Student: The target is a DUF3788 domain-containing protein from Eubacteriales: MQDVLPTNQDIKEMLGTEKYNVWECICNLIESLYEMDILRKNTSWNNWKYEHKYRRGGKTLCTLYAKDNCFCLQLVFGKAERDKFENEQHTYSEEIQSIYNNSTTYHDGKWMSFEPDISQLEDIGRLLRIKRRPNKK

The starting design is a 79-residue minibinder: NKKVRKEYEAMSVAELREQARNLIVEIIKAAQEIISLIKAGKKDDDEELIEAISHFYFLLDLYKTLLEVLREKERRGEQ

A model of the two together, with the target as the first chain:
Amino acid sequence: MQDVLPTNQDIKEMLGTEKYNVWECICNLIESLYEMDILRKNTSWNNWKYEHKYRRGGKTLCTLYAKDNCFCLQLVFGKAERDKFENEQHTYSEEIQSIYNNSTTYHDGKWMSFEPDISQLEDIGRLLRIKRRPNKK
Amino acid sequence: NKKVRKEYEAMSVAELREQARNLIVEIIKAAQEIISLIKAGKKDDDEELIEAISHFYFLLDLYKTLLEVLREKERRGEQ
Repeated sequence: MQDVLPTNQDIKEMLGTEKYNVWECICNLIESLYEMDILRKNTSWNNWKYEHKYRRGGKTLCTLYAKDNCFCLQLVFGKAERDKFENEQHTYSEEIQSIYNNSTTYHDGKWMSFEPDISQLEDIGRLLRIKRRPNKK
Repeated sequence: NKKVRKEYEAMSVAELREQARNLIVEIIKAAQEIISLIKAGKKDDDEELIEAISHFYFLLDLYKTLLEVLREKERRGEQ
């Protein structure tokens, strides 16, 4: 028996209107720039309830996690992506720079995980472009 | 990972034990993904295999952090 996945309304009720608006803006941004598979599943580690993964060809662009009144955006930067970011790091907001510099590298992947704010949408788009060139017009 | 440790410290011993169990399940799934990729012929420089291994270590670090907090709470007699 497969668990029932949350609807958009379920996610909105989980996050509340203000945070859901940010979640929706991020999802719309990604989907406007990229043709990706959306891998959705229920989960329970660290109290997360829902995983929303953008992935194609075995390569993950990013993942969103939701729980009551909270969500996070997760990006993993390998060496090439870290080099690109570090070369232009000074052009990002200080908050994004801090998130990056406080993130840990495991094996080769540096795991950036943070709760997005609407003011960061432009920087998030730039981070996504480091991971993958847009393939939609 | 100071934010994650703070979250674990706010949990009861019972909640931490449940989360430890949830993390074990995720760790096993991550290991199975690594095995699947190796059996499919992916090599050490394959980006998909590298990502899977990185995910496995990320989960292990969470689990180690959780066990440290759990052990400290148990030593103090917390519930």

How does it sit?

Tutor: Every structure and binding outcome here comes from computation, not experiment. The binder's second helix meets the target's Ser44 to Asn47 loop: Gln19 and Asn22 make hydrogen bonds, while Leu23 and Glu26 lie against Trp45. Its third helix covers the target's Tyr106, His107 and Trp111, and its Glu48 and Glu51 pair with target Arg55. Each mutant carries replacements in the binder and is compared with the best design so far, the reference.

Student: Rate leucine 23 to lysine, tyrosine 57 to phenylalanine, phenylalanine 58 to leucine and aspartate 61 to isoleucine: helps, hurts or neutral?

Tutor: Hurts predicted binding badly, leaving no reliable placement. All four originals touch the target's Trp45 or Tyr106. Putting a charge beside the first and removing Asp61's hydrogen bond to the second may both contribute.

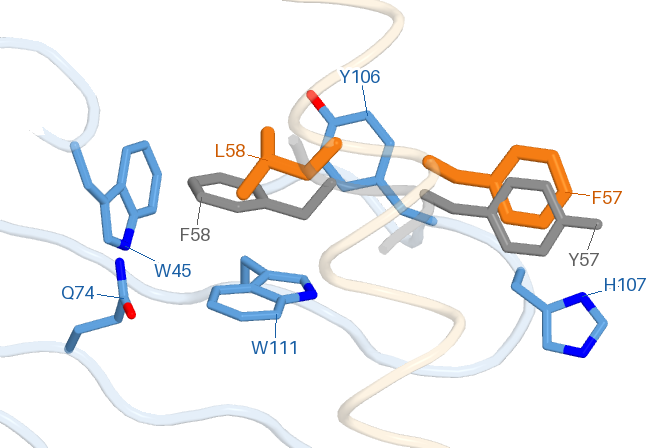
Phenylalanine 58 to leucine and tyrosine 57 to phenylalanine near target Trp45, Tyr106 and His107, with old side chains gray, new ones orange and target residues blue. Only one of the repeated predictions is pictured each time, with dashes for its possible hydrogen bonds; the discussion ignores those that don't recur across predictions.

Student: Is the mutant with asparagine 22 to serine, leucine 23 to histidine, glutamate 51 to histidine and aspartate 61 to phenylalanine stronger or weaker?

Tutor: Far weaker in prediction, with an uncertain pose. It replaces the hydrogen-bonding partners of target Ser44, Thr60 and Tyr106, and histidine cannot supply the negative charge that pairs with target Arg55.

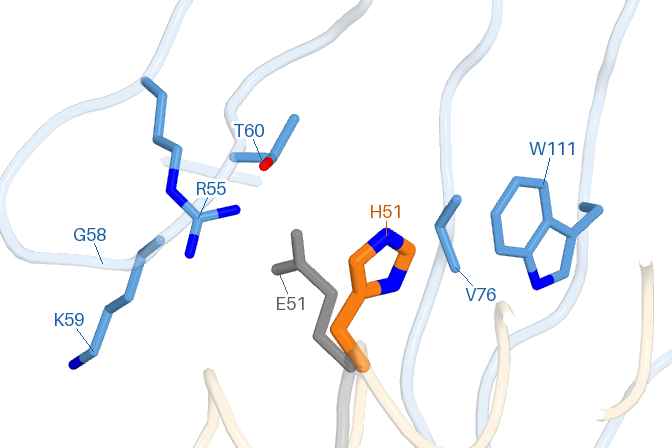
Glutamate 51 to histidine, overlaid on the reference pose near target Arg55 and Thr60.

Student: Consider methionine 11 to lysine, glutamate 51 to asparagine, histidine 55 to tryptophan and aspartate 61 to valine. Do they raise, lower or preserve binding?

Tutor: They lower predicted binding sharply, and no convincing complex forms. The acids facing target Arg55 and Tyr106 are gone again, and tryptophan may crowd target Trp111.

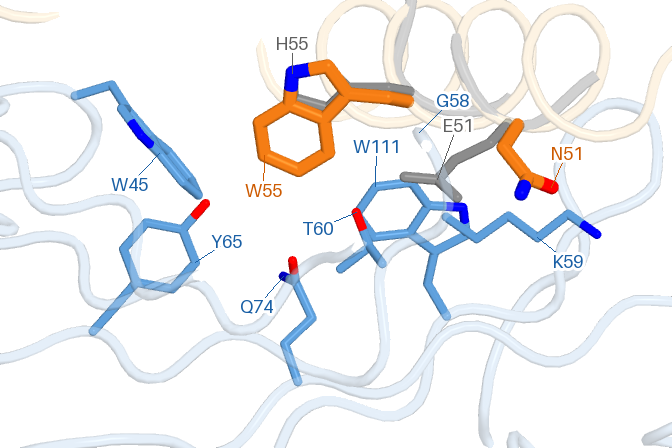
Glutamate 51 to asparagine and histidine 55 to tryptophan, overlaid on the reference pose near target Thr60 and Trp111.

Student: Could asparagine 1 to arginine, glutamate 48 to proline, tyrosine 57 to lysine and leucine 62 to isoleucine weaken the interaction?

Tutor: Yes, it is predicted to weaken. Pro48 cannot keep the salt bridge to target Arg55, and Ile62 loses touch with target Trp45. Lys57 still lies along the target's Tyr106 and His107.

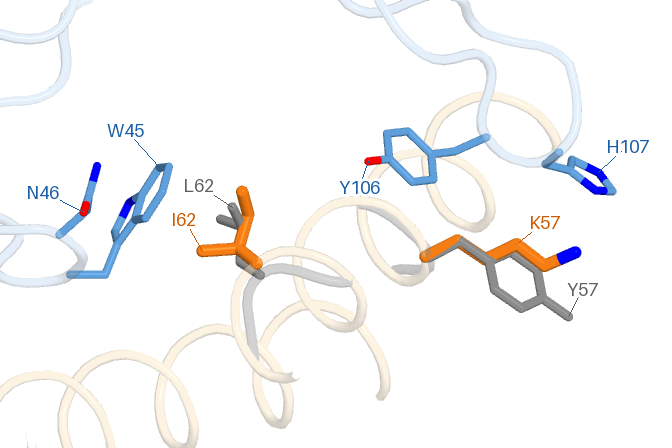
Tyrosine 57 to lysine and leucine 62 to isoleucine near target Trp45, Tyr106 and His107.

Student: Where does a mutant with isoleucine 34 to valine, isoleucine 50 to lysine, phenylalanine 58 to methionine and leucine 62 to phenylalanine stand?

Tutor: Ahead in prediction, so all four enter the reference. Lys50 adds a salt bridge to target Asp108, where isoleucine only touched. Flexible Met58 keeps the target's Tyr106 and Trp111 but leaves Trp45, which Phe62 meets with an aromatic ring. Val34 is away from the interface. Binder Glu51 also shifts from target Arg55 toward Val76 and Lys131. The credit cannot be divided.

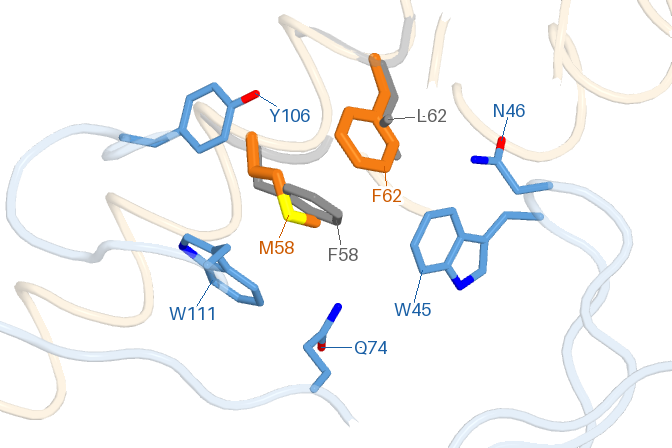
Phenylalanine 58 to methionine and leucine 62 to phenylalanine near target Trp45, Tyr106 and Trp111.

Student: Comment on whether tyrosine 8 to alanine, lysine 29 to glutamine, lysine 50 to arginine and serine 54 to threonine favor binding.

Tutor: They strongly disfavor predicted binding. Ala8 cannot reach target Asn46. Thr54 loses serine's hydrogen bonds to target Trp111 and the backbone of Tyr106 and Gly109, perhaps because its methyl group intrudes. Arg50 keeps the salt bridge and Gln29 bonds to target Lys41, without compensating.

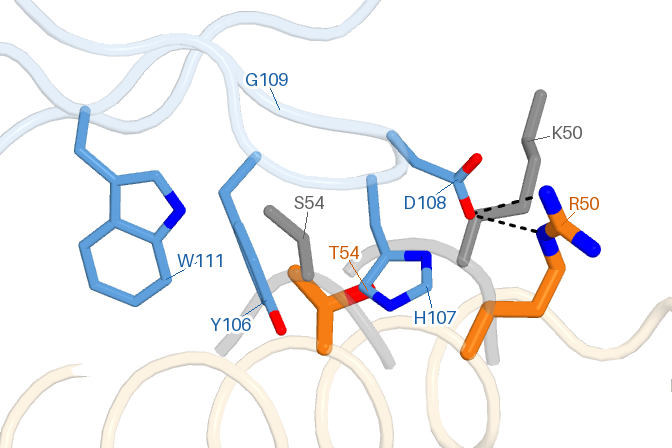
Serine 54 to threonine and lysine 50 to arginine near target Tyr106, Asp108 and Trp111.

Student: How would you rate lysine 50 to arginine, histidine 55 to tyrosine, methionine 58 to phenylalanine and phenylalanine 62 to leucine?

Tutor: They hurt predicted binding. Positions 58 and 62 revert, suggesting the methionine and phenylalanine pair suits this aromatic patch better. But Arg50 also loses lysine's close packing with target Asp108, so the cause is unsettled. Tyr55 touches target Trp111 as histidine does.

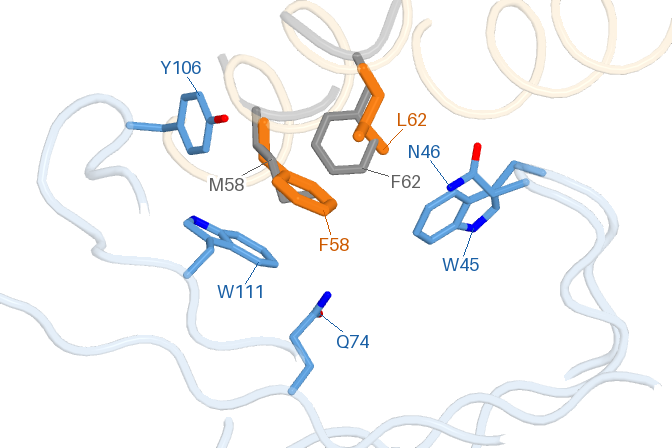
Methionine 58 to phenylalanine and phenylalanine 62 to leucine near target Trp45, Tyr106 and Trp111.

Student: Do glutamate 26 to leucine, glutamate 48 to aspartate, isoleucine 53 to threonine and tyrosine 57 to arginine make a stronger or weaker binder?

Tutor: A much weaker one, as modelled. Each keeps its main partner, so the contacts explain little. The shorter Asp48 leaves target Gly58, and some contacts with target Ser44 and Asn46 disappear.

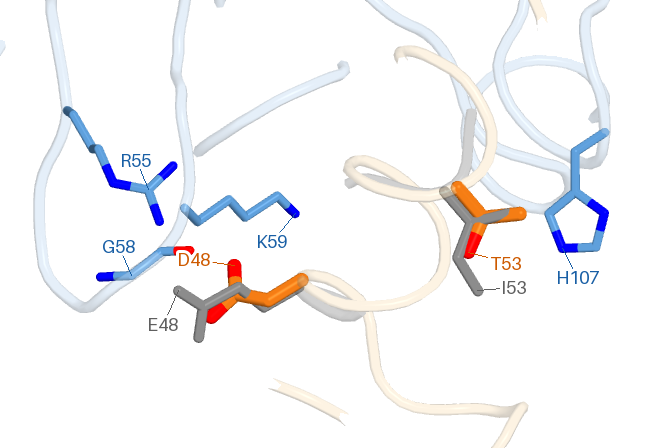
Glutamate 48 to aspartate and isoleucine 53 to threonine near target Arg55, Gly58 and His107.

Student: Consider leucine 23 to isoleucine, glutamate 51 to isoleucine, tyrosine 57 to phenylalanine and phenylalanine 62 to leucine. What happens to binding?

Tutor: It is predicted to fall. Ile51 still touches target Val76 but cannot pair with Lys131. Ile23 only grazes target Trp45, and Phe57 only grazes target His107, so even similar side chains loosen the modelled fit.

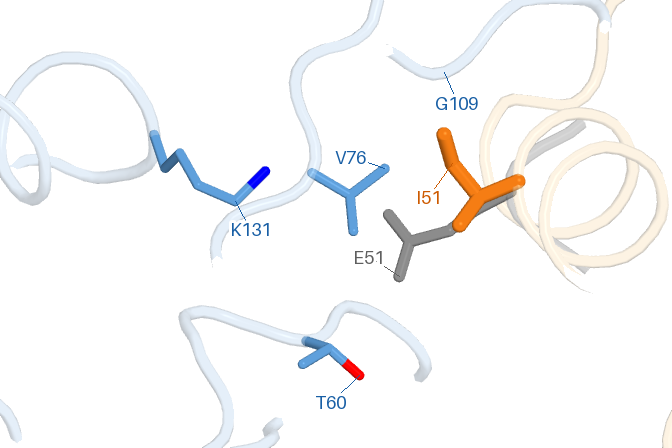
Glutamate 51 to isoleucine near target Val76 and Lys131.

Student: Could lysine 3 to tyrosine, leucine 23 to glutamine, glutamate 51 to aspartate and histidine 55 to arginine weaken it?

Tutor: Yes, greatly, in prediction. Tyr3 loses the hydrogen bond to target Ser113's backbone, and polar Gln23 hardly meets target Trp45. Asp51 keeps its charge but has no steady partner, suggesting that length matters too.

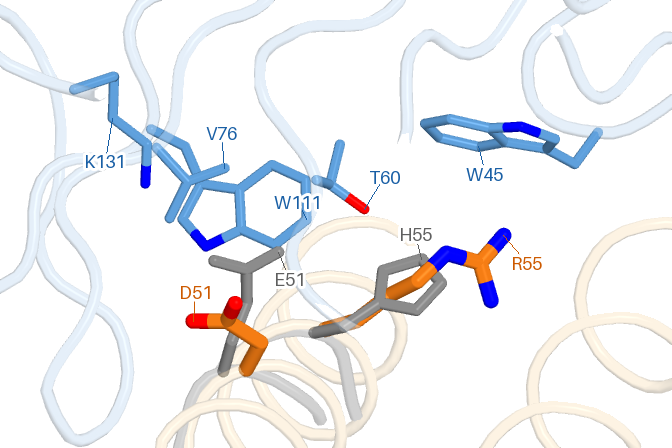
Glutamate 51 to aspartate and histidine 55 to arginine near target Val76, Trp111 and Lys131.

Student: Where do serine 54 to leucine, histidine 55 to phenylalanine, methionine 58 to threonine and leucine 59 to valine leave the design?

Tutor: Far behind in prediction, without a dependable pose. Leucine has no hydroxyl for serine's hydrogen bonds, and the shorter Thr58 and Val59 probably cover the target's aromatic rings less well.

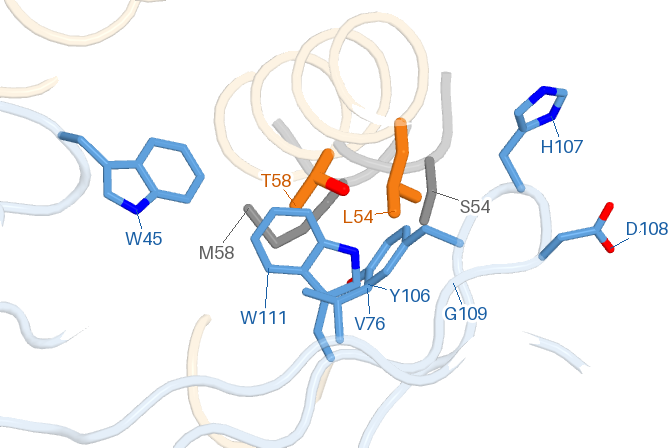
Serine 54 to leucine and methionine 58 to threonine near target Tyr106, Gly109 and Trp111.

Student: Do methionine 11 to aspartate, asparagine 22 to glutamine, glutamate 26 to lysine and glutamate 33 to threonine favor or disfavor binding?

Tutor: They disfavor predicted binding. The longer Gln22 touches target Ser44 without hydrogen bonding, and Lys26 brings positive charge near target Lys41. Binder Tyr8 also loses target Asn46.

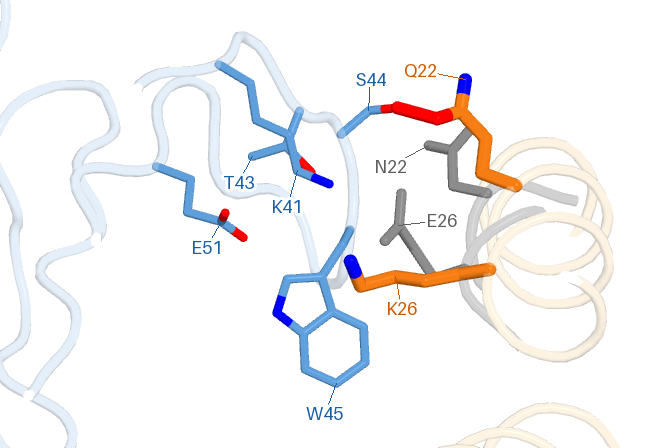
Asparagine 22 to glutamine and glutamate 26 to lysine near target Lys41, Ser44 and Trp45.

Student: Rate tyrosine 8 to histidine, glutamate 26 to isoleucine, serine 54 to glutamine and leucine 59 to valine.

Tutor: They hurt predicted binding severely. His8 lets go of target Asn46. Gln54 bonds to target Asp108 but gives up serine's network, so polarity alone seems insufficient there. Ile26 and Val59 both retain target Trp45.

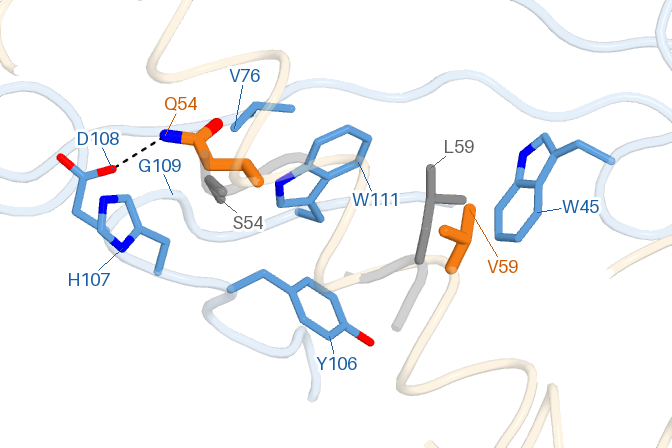
Serine 54 to glutamine and leucine 59 to valine near target Trp45, Asp108 and Trp111.

Student: Stronger or weaker with asparagine 22 to glutamine, glutamate 48 to proline, glutamate 51 to tyrosine and serine 54 to tyrosine?

Tutor: Predicted to be far weaker, with no trustworthy placement. The acids paired with target Arg55 and Lys131 both go, and a large ring probably cannot fit serine's niche beside target Gly109.

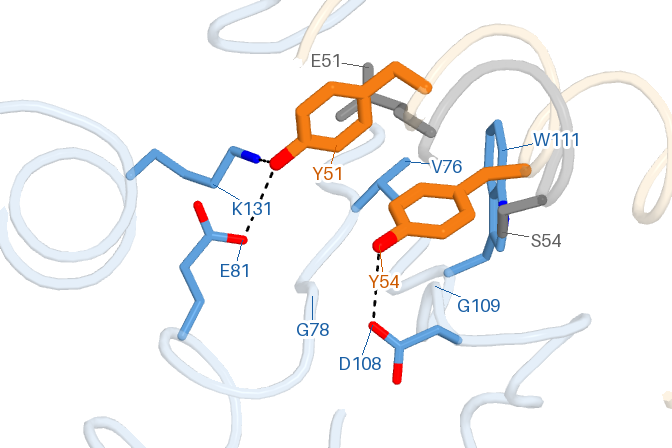
Serine 54 to tyrosine and glutamate 51 to tyrosine near target Gly109, Trp111 and Lys131.

Student: Do asparagine 1 to tyrosine, glutamate 26 to glutamine, glutamate 47 to phenylalanine and phenylalanine 62 to threonine raise, lower or preserve binding?

Tutor: They lower it steeply in prediction. Gln26 stays against target Trp45, but small Thr62 scarcely reaches it. Phe47 removes a negative charge near target Asp108, yet binder Lys50 loses its salt bridge there.

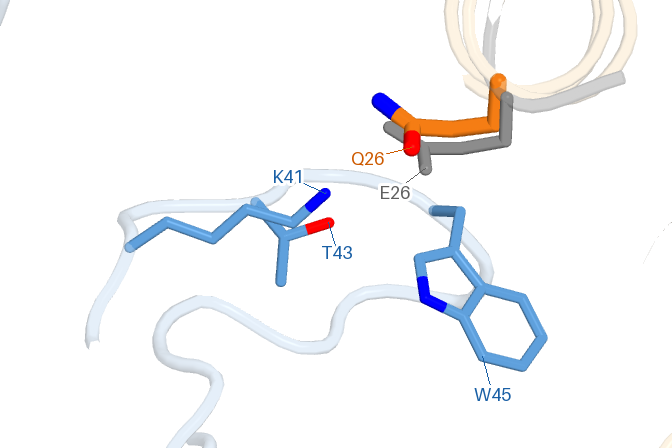
Glutamate 26 to glutamine near target Lys41, Thr43 and Trp45.

Student: Could glutamine 19 to glutamate, glutamate 48 to aspartate, glutamate 51 to arginine and methionine 58 to phenylalanine weaken the interaction?

Tutor: Yes, the predicted loss is large and the pose unresolved. Gln19 bonds to the backbone of target Ser44, Asn46 and Asn47, and glutamate lacks its amide donor. Arg51 also reverses the charge facing target Lys131.

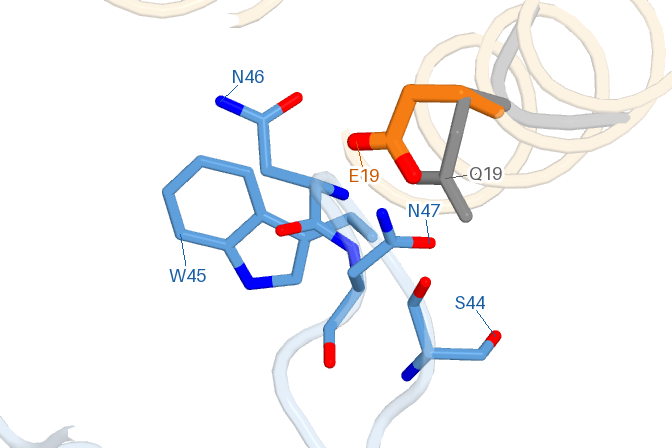
Glutamine 19 to glutamate, overlaid on the reference pose near target Ser44, Asn46 and Asn47.

Student: Where does a mutant with glutamate 26 to lysine, glutamate 33 to proline, serine 54 to glutamine and leucine 59 to isoleucine stand?

Tutor: Far behind in prediction, with no clear binding arrangement. Proline may disrupt the second helix, Lys26 may repel target Lys41, and Gln54 again removes the small hydroxyl side chain.

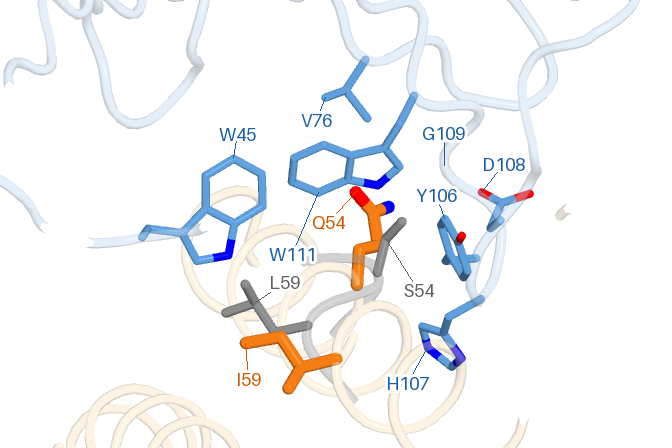
Serine 54 to glutamine and leucine 59 to isoleucine near target Trp45, Gly109 and Trp111.

Student: Comment on glutamate 47 to tyrosine, glutamate 48 to valine, glutamate 51 to leucine and isoleucine 53 to valine.

Tutor: They heavily disfavor predicted binding, and the placement is doubtful. Stripping these acids leaves target Arg55 and Lys131 without their partners, which probably outweighs any relief of repulsion near target Asp108.

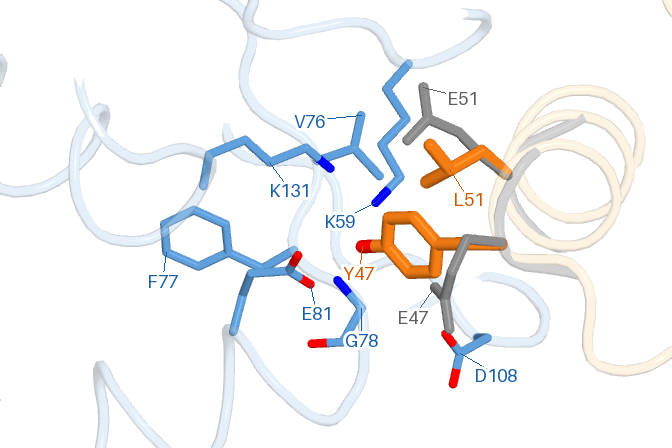
Glutamate 51 to leucine and glutamate 47 to tyrosine, overlaid on the reference pose near target Val76, Asp108 and Lys131.

Student: Rate isoleucine 24 to leucine, valine 25 to alanine, histidine 55 to tyrosine and arginine 75 to alanine.

Tutor: They help predicted binding, and all four are kept. Tyr55 spans the target's Trp45 and Trp111, whereas histidine meets only Trp111. Binder Glu51 returns to target Arg55 and Thr60. The other three make no steady target contact but might adjust the helices. Tyr55 also appears in a weaker mutant, so its benefit may depend on its neighbors.

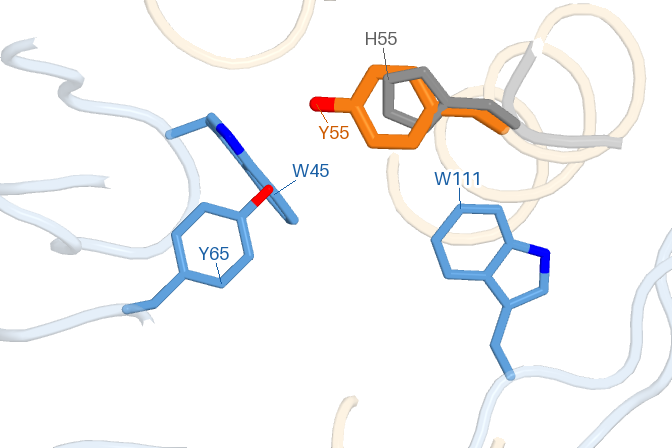
Histidine 55 to tyrosine near target Trp45, Tyr65 and Trp111.

Student: Which design is best overall?

Tutor: That one, with a confidently modelled interface and much better predicted binding than the start. It carries Leu24, Ala25, Val34, Lys50, Tyr55, Met58, Phe62 and Ala75.

Its sequence is: NKKVRKEYEAMSVAELREQARNLLAEIIKAAQEVISLIKAGKKDDDEELKEAISYFYMLLDFYKTLLEVLREKEARGEQ

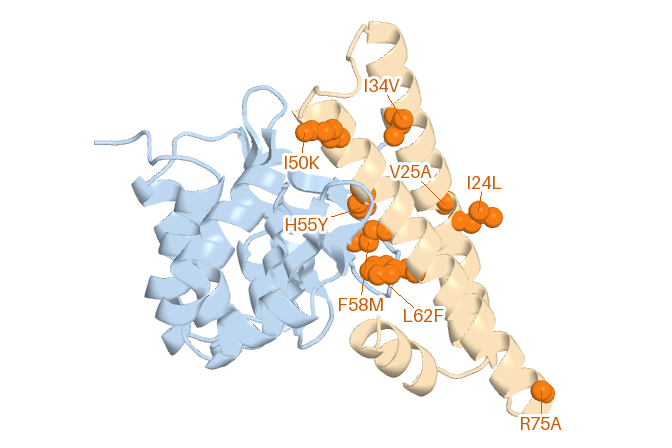
The final complex, with the target pale blue, the binder pale orange and side chains differing from the start as orange spheres.

Student: So what does this target want?

Tutor: The predictions favor hydrophobic and aromatic cover for its Trp45, Tyr106 and Trp111, supplied by binder Leu23, Tyr55, Met58, Leu59 and Phe62, with Ile53 and Tyr57 against its His107. They favor hydrogen bonds from binder Tyr8, Gln19 and Asn22 to the target's Ser44 to Asn47 loop, from Asp61 to target Tyr106, and from a small serine at 54. Charges should complement: glutamates at 48 and 51 for target Arg55, glutamate at 26 for target Lys41, and lysine at 50 for target Asp108.

They argue against enlarging Ser54, shortening or neutralizing those glutamates, and placing polar residues at 23 or small ones at 62. Because replacements always come in groups, each single-position preference remains an inference.